The target is the restriction endonuclease type IV Mrr domain-containing protein from Candidatus Bathyarchaeota archaeon, possibly just one domain of it.

Target sequence: MVFCRKTIKCNESKILFLGSADLRADFLRKSVQRYFRSQGCETFFPKGGIHVGNGMIDGEVYDRGFKMAVELKSDNDDILRGLGQLLEALAHGYDEALLVTSSVRAERLDIKVFEASGIGLASVNSKGELRLIVEPKIVKF

Starting minibinder sequence: MSRRERVDEALAELLELYEAYAAGASPEELPPPLRNVPLDPDRFGQSSDEYRGMYEFLKSKGVSPDDIDEALDELYDRFN

A model of the two together, with the target as the first chain:
Amino acid sequence: MVFCRKTIKCNESKILFLGSADLRADFLRKSVQRYFRSQGCETFFPKGGIHVGNGMIDGEVYDRGFKMAVELKSDNDDILRGLGQLLEALAHGYDEALLVTSSVRAERLDIKVFEASGIGLASVNSKGELRLIVEPKIVKF
Amino acid sequence: MSRRERVDEALAELLELYEAYAAGASPEELPPPLRNVPLDPDRFGQSSDEYRGMYEFLKSKGVSPDDIDEALDELYDRFN
């Protein structure tokens, strides 16, 4: 099966795949959904996001009555703003929160803010494999 | 029925329900996932509540989660 030949002019079209923020964000979203579905969770990541309080998050994961807010951050995104959005979700009915980014970026993050806040951290590698680096904790406000 | 045919049939039914809603169908004429949802026939998935209603409807038709995600993403991109 010739994969994606119409979107790639297979001679010199590598640039068409590089630099697409939507493709990288979509990759993270699908990787996260695949992982949590394989763990028996339900996932919900609408393209337009989920409004919560005064902010927005990228999606949520349900597991046996627990609801986890999820924020996806590509390599160019502001991590601190993502944490703020997740804190907003925790204040408005979410039990847990998880920030997901690339393996490369995750290796450069100081995990103290995640450990201190109870917000989890996960990475996704180039193969789409998710690894929990800091487990999310149930946060009560 | 093939996996793709199941998705296409469920989507066709979903769109027919949107047409009925636009034509003034009462809430009782809609299946439960869509009854109390702010449907927008001109733009699909404008709110997370609408997106969830569409998701639950397609799930009720036996469409797998991965196929639902793909179908709804394509609809969102087409109309938004």
């Amino acid at each position: 099966m010739v994969f994606c030949r119409k979107t790639i002019k297979c001679n010199e079209s590598k640039i068409l795949f590089l630099g697409s923020a939507d493709l990288r964000a979509d990759f993270l979203r699908k990787s996260v959904q695949r992982y949590f579905r394989s763990q028996g969770c339900e996932t919900f990541f609408p393209k337009g996001g989920i409004h919560v309080g005064n902010g927005m998050i990228d999606g949520e994961v349900y597991d046996r009555g627990f609801k986890m807010a999820v924020e996806l951050k590509s390599d160019n995104d502001d991590i601190l703003r993502g944490l703020g959005q997740l804190l907003e979700a925790l204040a408005h009915g979410y039990d847990e929160a998880l920030l997901v980014t690339s393996s490369v970026r995750a290796e450069r993050l100081d995990i103290k803010v995640f450990e201190a806040s109870g917000i989890g951290l996960a990475s996704v590698n180039s193969k789409g494999e998710l690894r929990l680096i800091v487990e999310p904790k149930i946060v009560k406000f | 029925m093939s996996r793709r045919e199941r998705v296409d049939e469920a989507l066709a039914e979903l769109l027919e329900l949107y047409e009925a809603y636009a034509a003034g169908a009462s809430p009782e004429e809609l299946p439960p996932p869509l009854r109390n949802v702010p449907l927008d026939p001109d733009r699909f998935g404008q709110s997370s509540d609408e997106y969830r209603g569409m998701y639950e409807f397609l799930k009720s038709k036996g469409v797998s989660p991965d196929d639902i995600d793909e179908a709804l993403d394509e609809l969102y991109d087409r109309f938004n």

Every structure and effect here is a computed prediction, unconfirmed by experiment.

Binder Lys59 forms a salt bridge with target Glu42, while binder Asp73 pairs with target Arg29, touches Lys47 and lies near Asp26. Is Lys59Tyr + Asp73Tyr predicted to help, hurt or be neutral?

Result: It hurts badly in the prediction, and the binder can no longer be placed reliably. Losing two charge pairs is the likely cause, though their shares cannot be separated. The starting design stays.

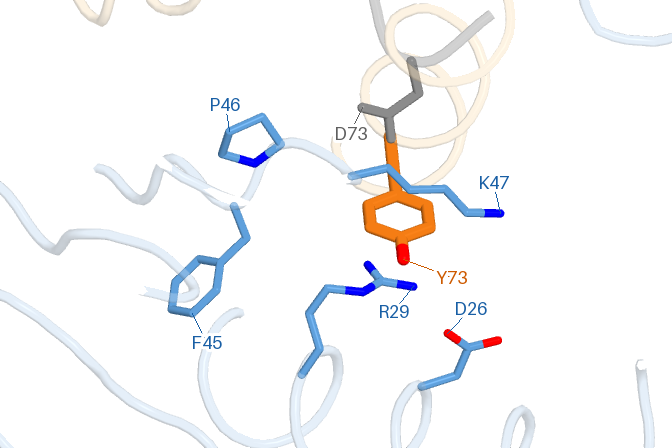
Asp73Tyr, with the old side chain in gray, the new one in orange, and target Asp26, Arg29, Phe45, Pro46 and Lys47 in blue. Here and below, any dashes link polar atoms that lie close in one sampled model; the text goes by what most predictions agree on, which may be fewer bonds.

Binder Ser48 rests against target Ile50, and binder Asp77 forms a salt bridge with target Lys47. What does Ser48Asp + Asp77Glu do to predicted binding?

Result: It greatly weakens predicted binding, leaves the pose uncertain and is dropped. A charge beside the hydrophobic isoleucine may be costly, or the longer glutamate may fit the lysine poorly.

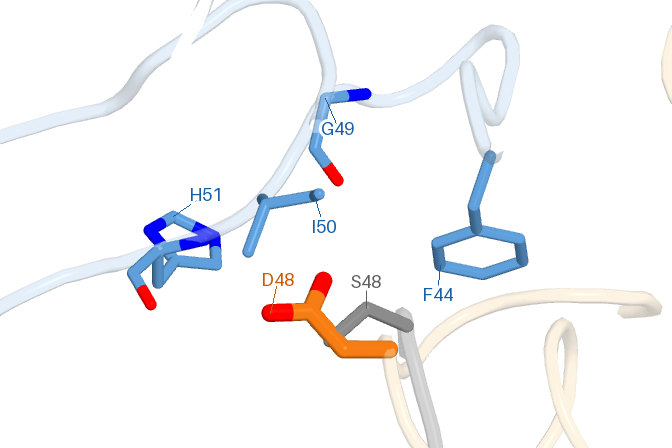
Ser48Asp, overlaid on the earlier pose, with target Phe44, Gly49, Ile50 and His51.

Binder Arg52 lies against target Phe44, pairs with Glu60 and hydrogen-bonds to Tyr62, while binder Asp77 pairs with target Lys47. Is Arg52Phe + Asp77Ser expected to let the binder engage more strongly?

Result: No, it is expected to engage far less strongly, with no dependable pose, and is discarded. Phenylalanine cannot replace arginine's polar bonds and serine has no charge, so the loss of either salt bridge could contribute.

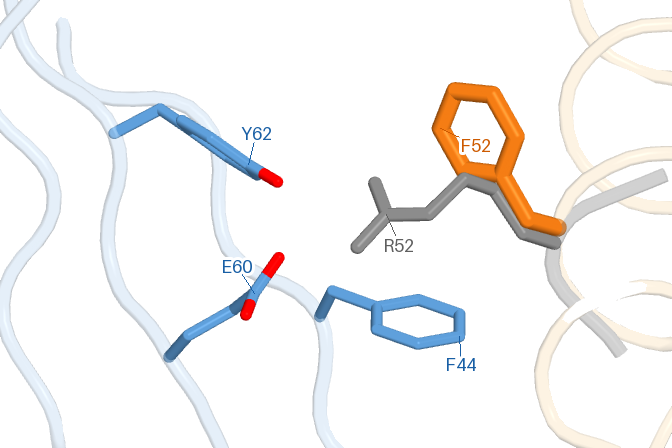
Arg52Phe, overlaid on the earlier pose, with target Phe44, Glu60 and Tyr62.

Leu11, in the binder's first helix, makes no lasting contact with the target. After Leu11Ala, is the binder predicted to attach better?

Result: No, predicted attachment is about as before. Alanine also stays clear of the target, which probably explains the indifference. The starting design remains the best design so far.

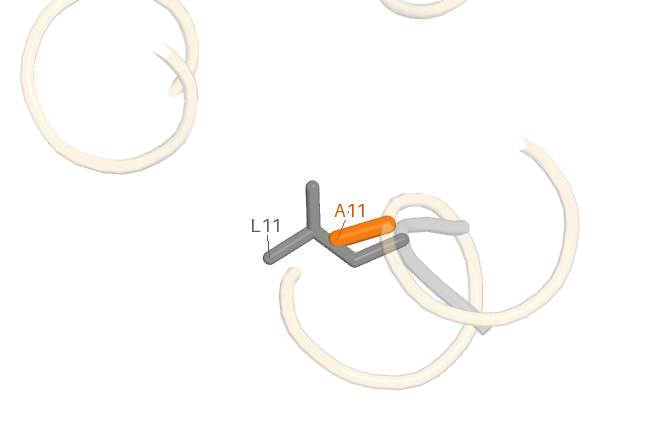
Leu11Ala, with the old binder overlaid on the new pose and no target residue close enough to draw.

In the binder's third helix, Pro65 touches target Arg37 and Asp69 forms a salt bridge with it. Might Pro65Ile + Asp69Glu make this a weaker binder in the prediction?

Result: Not weaker, just about equivalent as modelled, and it is not kept. The pose shifts, with Ile65 grazing target Arg37 while Glu69 keeps the bridge and hydrogen-bonds to target Gln33. Gains elsewhere, such as binder Tyr55 against target Phe44, may offset losses such as binder Asp73's bridge to target Arg29.

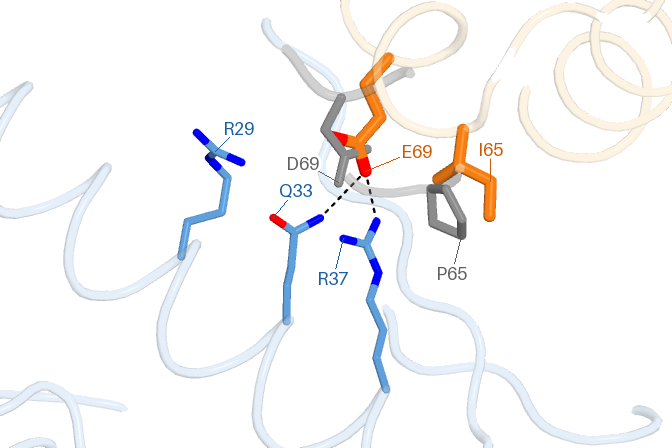
Pro65Ile + Asp69Glu with target Arg29, Gln33 and Arg37.

Neither Glu56 in the binder's second helix nor Ile68 in its third touches the target consistently. How does Glu56Gln + Ile68Ala rate for predicted binding: helpful, harmful or neutral?

Result: It helps predicted binding, and this variant becomes the best design so far. Gln56 hydrogen-bonds to target Glu42, while Ala68 stays out of contact. In the shifted pose, binder Gln46 makes a backbone hydrogen bond with target His51, binder Ser48 bonds to target Glu60, and binder Tyr55 meets target Phe44. An amide donor plausibly suits Glu42 better than another acid does, but neither mutation is tested alone.

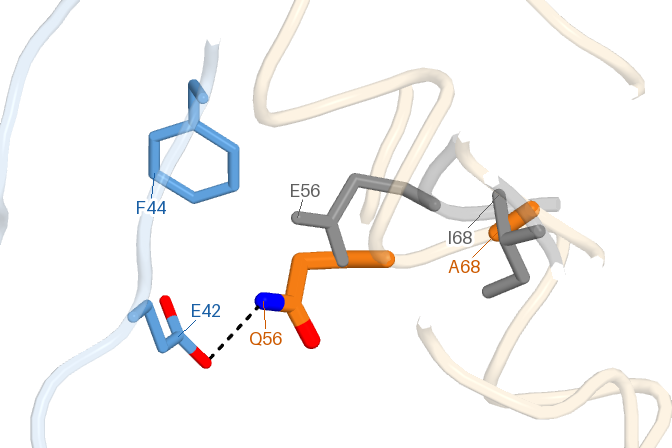
Glu56Gln + Ile68Ala with target Glu42 and Phe44.

Tyr76, late in the binder's third helix, rests on target Lys47 and Gly48. What does Tyr76His do to modelled binding?

Result: It weakens modelled binding and is set aside. Histidine touches the same two residues, but the backbone bond between binder Gln46 and target His51 disappears. The cost in this design may therefore be indirect.

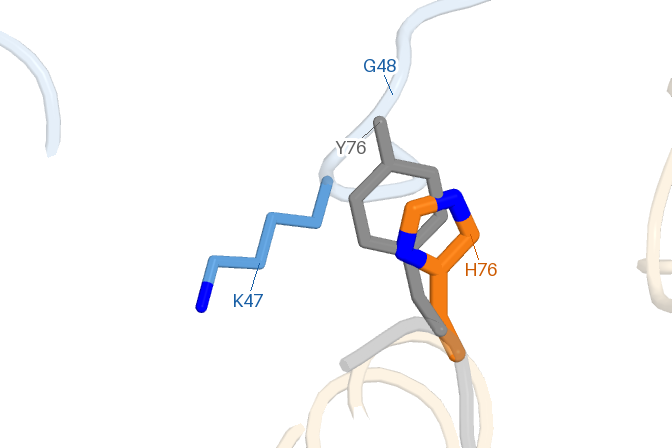
Tyr76His with target Lys47 and Gly48.

Binder Leu11 still has no regular partner on the target. With Gln56 and Ala68 now in the binder, will Leu11Ala make the predicted engagement stronger?

Result: No, it is predicted to be about as strong, and leucine stays. Alanine again makes no lasting contact, suggesting that this position contributes little to the interface.

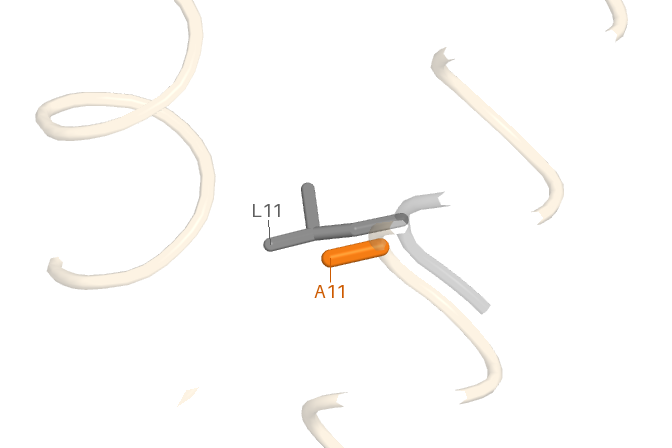
Leu11Ala, with no target residue close enough to draw.

Binder Gln46, in a loop, touches target His51 and bonds to its backbone, while binder Asp69 now bonds to both Gln33 and Arg37 of the target. After Gln46His + Asp69Ser, does the modelled binder attach better?

Result: No, it is predicted to attach far less well, finds no trustworthy pose and is rejected. Serine is short and uncharged, so it probably gives up the hold on Arg37, although the loop mutation may share the blame.

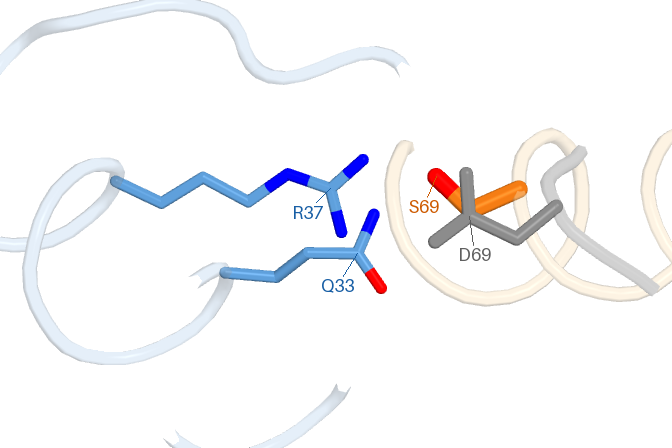
Asp69Ser, overlaid on the earlier pose, with target Gln33 and Arg37.

Binder Pro65 now only brushes target Arg37, while binder Asp69 holds target Gln33 and Arg37. Would Pro65Leu + Asp69Glu give a weaker predicted binder?

Result: Yes, a weaker one by prediction, with an uncertain placement, so it is not kept. Glu69 is tolerated alongside Ile65 in the starting design, so leucine or the changed background may be responsible.

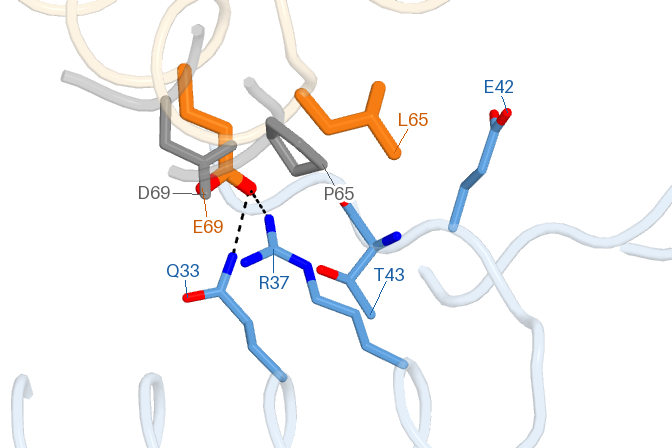
Pro65Leu + Asp69Glu with target Gln33, Arg37, Glu42 and Thr43.

Binder Asp69 bonds to target Gln33 and Arg37, and binder Tyr76 lies over target Lys47 and Gly48. Is Asp69Tyr + Tyr76Glu computed to help, hurt or make no difference?

Result: It hurts computed binding and is dropped. No reliable pose emerges, but a bulky neutral ring cannot reproduce the salt bridge at position 69, and glutamate may lack the flat packing surface useful at 76.

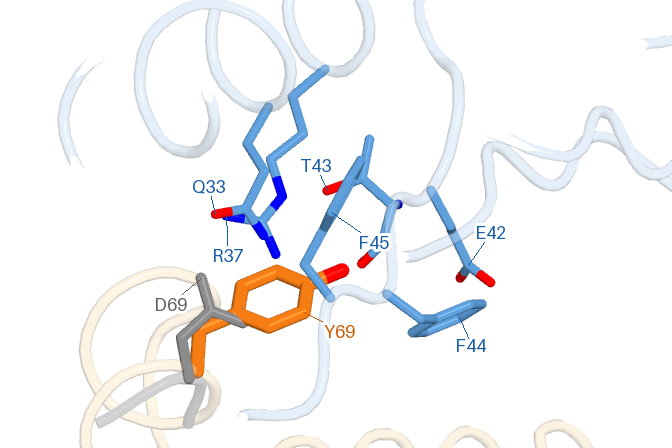
Asp69Tyr, overlaid on the earlier pose, with target Gln33, Arg37, Glu42, Thr43, Phe44 and Phe45.

Binder Lys59 pairs with target Glu42, and binder Asp73 pairs with target Arg29 while touching Lys47. What does Lys59Met + Asp73Glu do to expected binding?

Result: It sharply weakens expected binding, leaves the placement in doubt and is discarded. Both variants that remove the charge at binder position 59 fare very badly, hinting that it matters, but both also alter Asp73, whose length could be important.

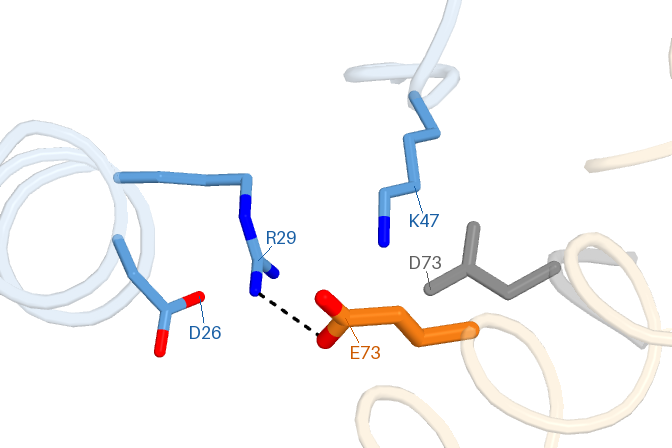
Asp73Glu with target Asp26, Arg29 and Lys47.

Binder Glu29 sits in a loop with no lasting target contact, and binder Gln56 hydrogen-bonds to target Glu42. Will Glu29Phe + Gln56Leu let the modelled binder engage more strongly?

Result: No, less strongly in the prediction, and neither mutation is kept. Neither new side chain holds on to the target, and binder Ser48 loses its bond to target Glu60. This suggests that position 56 benefits from a hydrogen bond beyond simply being uncharged, though Phe29 may also play a part.

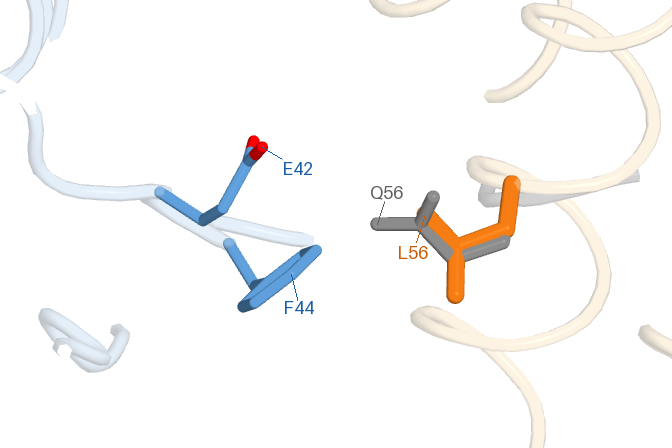
Gln56Leu with target Glu42 and Phe44.

Tyr55, in the binder's second helix, lies against target Phe44 and hydrogen-bonds to target Arg37. Might Tyr55His make the predicted binding weaker?

Result: Not weaker; predicted to be much stronger, in fact, making this the best design so far. His55 keeps the Phe44 contact without the bond to Arg37, the pose shifts, and binder Tyr51 reaches target Phe45. The smaller ring may let the helix settle more comfortably against the target's strand.

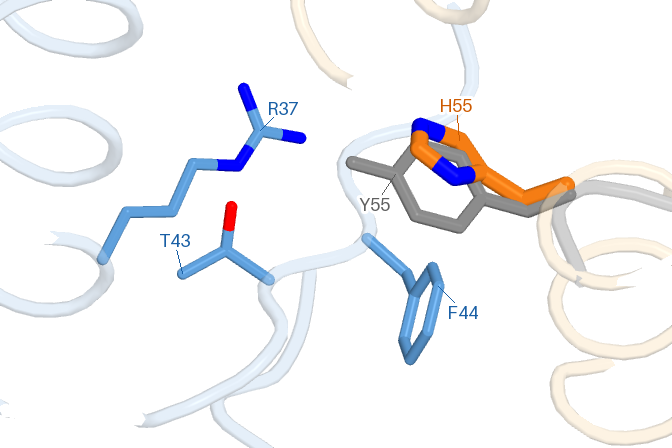
Tyr55His, with the old binder overlaid on the new pose, beside target Arg37, Thr43 and Phe44.

Binder Leu11 now grazes target Phe3, and binder Tyr76 still rests on target Lys47 and Gly48. How does Leu11Ala + Tyr76His rate in the prediction: helpful, harmful or neutral?

Result: Neutral for predicted binding, so it is not carried forward. Ala11 is out of contact, and His76 keeps both partners. As the pose shifts, binder Ser48 trades its contact with target Ile50 for a hydrogen bond to target Lys67, perhaps an even exchange.

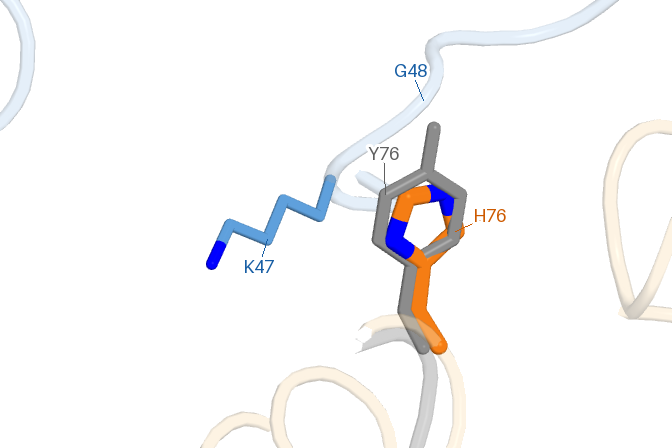
Tyr76His beside target Lys47 and Gly48.

Binder Ala25 lies in a loop with no regular target partner, while binder Tyr76 touches target Lys47 and Gly48. What does Ala25Val + Tyr76His do to computed binding?

Result: It strengthens computed binding and becomes the best design so far. Val25 makes no lasting contact, and His76 touches only Lys47. A shift in pose takes binder Tyr51 off target Phe45 and separates binder Arg52 from the likewise positive target Lys67. Less repulsion may help, but the contacts do not clearly explain the gain, and histidine's mixed showing argues against crediting it alone.

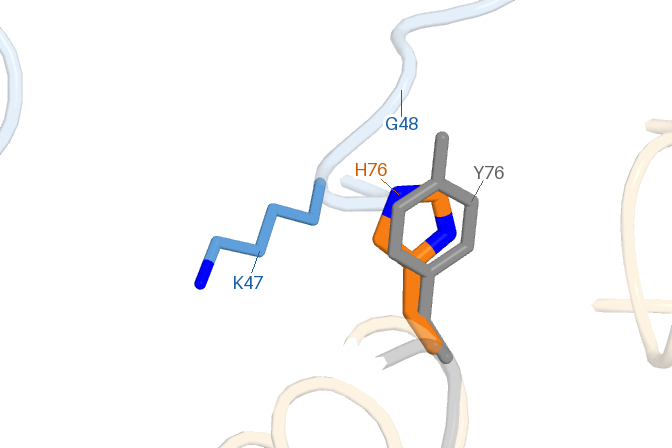
Tyr76His, with the old binder overlaid on the new pose, beside target Lys47 and Gly48.

Binder Arg3, in the first helix, has no consistent target contact, whereas binder Asp66 forms a salt bridge with target Arg37. Is Arg3Trp + Asp66Val expected to make the binder engage more strongly?

Result: No, far less strongly by prediction, and it is rejected. Trp3 stays off the target and Val66 only brushes Arg37. Binder Gln56 and Lys59 both lose their bonds to target Glu42, although binder Ser48 gains one to target Glu60. Removing the acid probably loosens this whole end of the interface, though tryptophan's part is unknown.

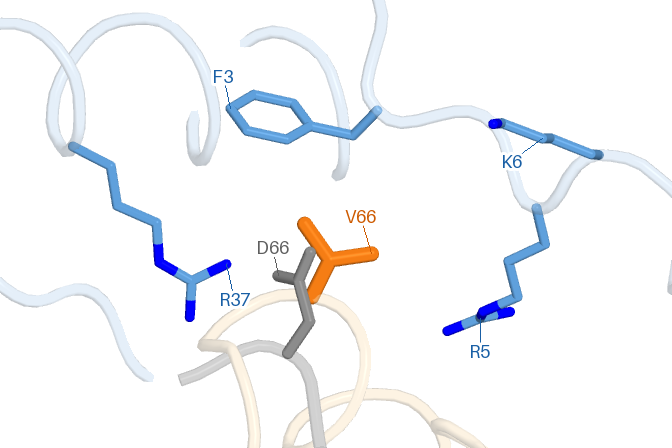
Asp66Val with target Phe3, Arg5, Lys6 and Arg37.

Binder Tyr51 lies against target Phe44 and Pro46, and binder Asp69 bonds to target Gln33 and Arg37. After Tyr51Asn + Asp69Asn, is the binder predicted to attach better than before?

Result: No, predicted attachment is much poorer, and the variant is dropped. Asn51 reaches only Phe44, and Asn69 touches Arg37 with neither former bond. The pose shifts, adding contacts around target Gly48, Gly49 and His51 but losing others, including binder Gln56's bond to target Glu42. Both the lost ring and the lost charge plausibly matter.

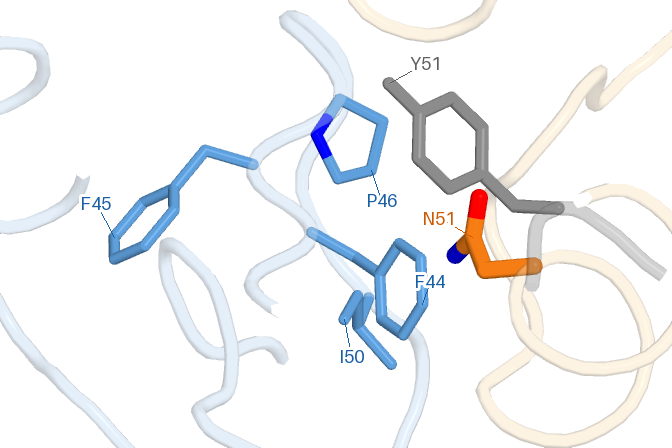
Tyr51Asn with target Phe44, Phe45, Pro46 and Ile50.

Binder His55 rests on target Phe44, while binder Glu70 has no lasting target contact. Would His55Asn + Glu70Ile make this a weaker binder as modelled?

Result: Yes, a far weaker one in the prediction, with no dependable pose, and it is not kept. Asparagine may lack the ring needed against Phe44, though replacing an acid with isoleucine on the third helix could also be costly.

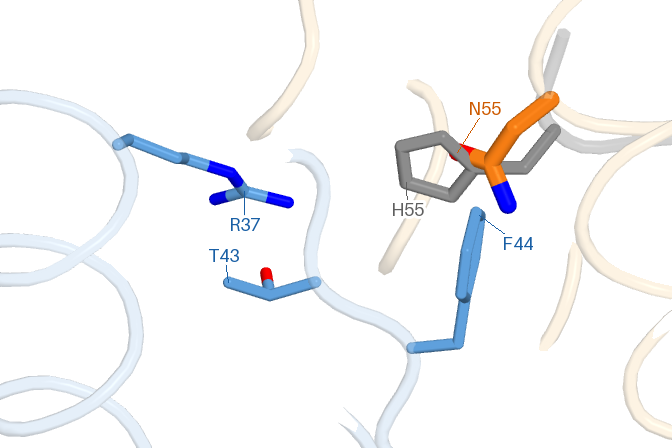
His55Asn with target Arg37, Thr43 and Phe44.

The best design overall carries Ala25Val + Tyr55His + Glu56Gln + Ile68Ala + Tyr76His. It is predicted to bind far better than the starting design, with a confidently modelled interface.

Final sequence: MSRRERVDEALAELLELYEAYAAGVSPEELPPPLRNVPLDPDRFGQSSDEYRGMHQFLKSKGVSPDDADEALDELHDRFN

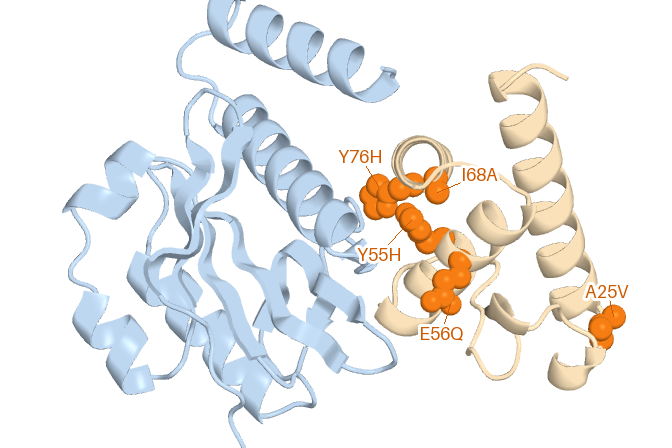
The final complex, with the target in pale blue, the binder in pale orange and the side chains that differ from the start as orange spheres.

What does this target want from a binder? The predictions favor a second helix that surrounds target Phe44 with binder Tyr51, Arg52 and His55. The clearest single gain is at position 55, where a compact histidine ring outdoes tyrosine. Around this patch, small binder Ser48 meets target Ile50, binder Arg52 pairs with target Glu60, and a neutral donor at binder position 56 joins a positive charge at 59 to hold target Glu42.

On the third helix, the predictions favor a row of acids facing the target's basic residues: binder Asp66 and Asp69 for Arg37, Asp73 for Arg29, and Asp77 for Lys47. A ring at binder position 76 also rests on that lysine, with the choice of histidine or tyrosine depending on the rest of the design.

The predictions argue against removing these charges, putting an acid at binder position 48, or replacing the rings at 51 and 55 with asparagine. Every variant that swaps a salt-bridging residue for an uncharged one fares worse, although these warnings all come from paired mutations and do not establish the cost of each one.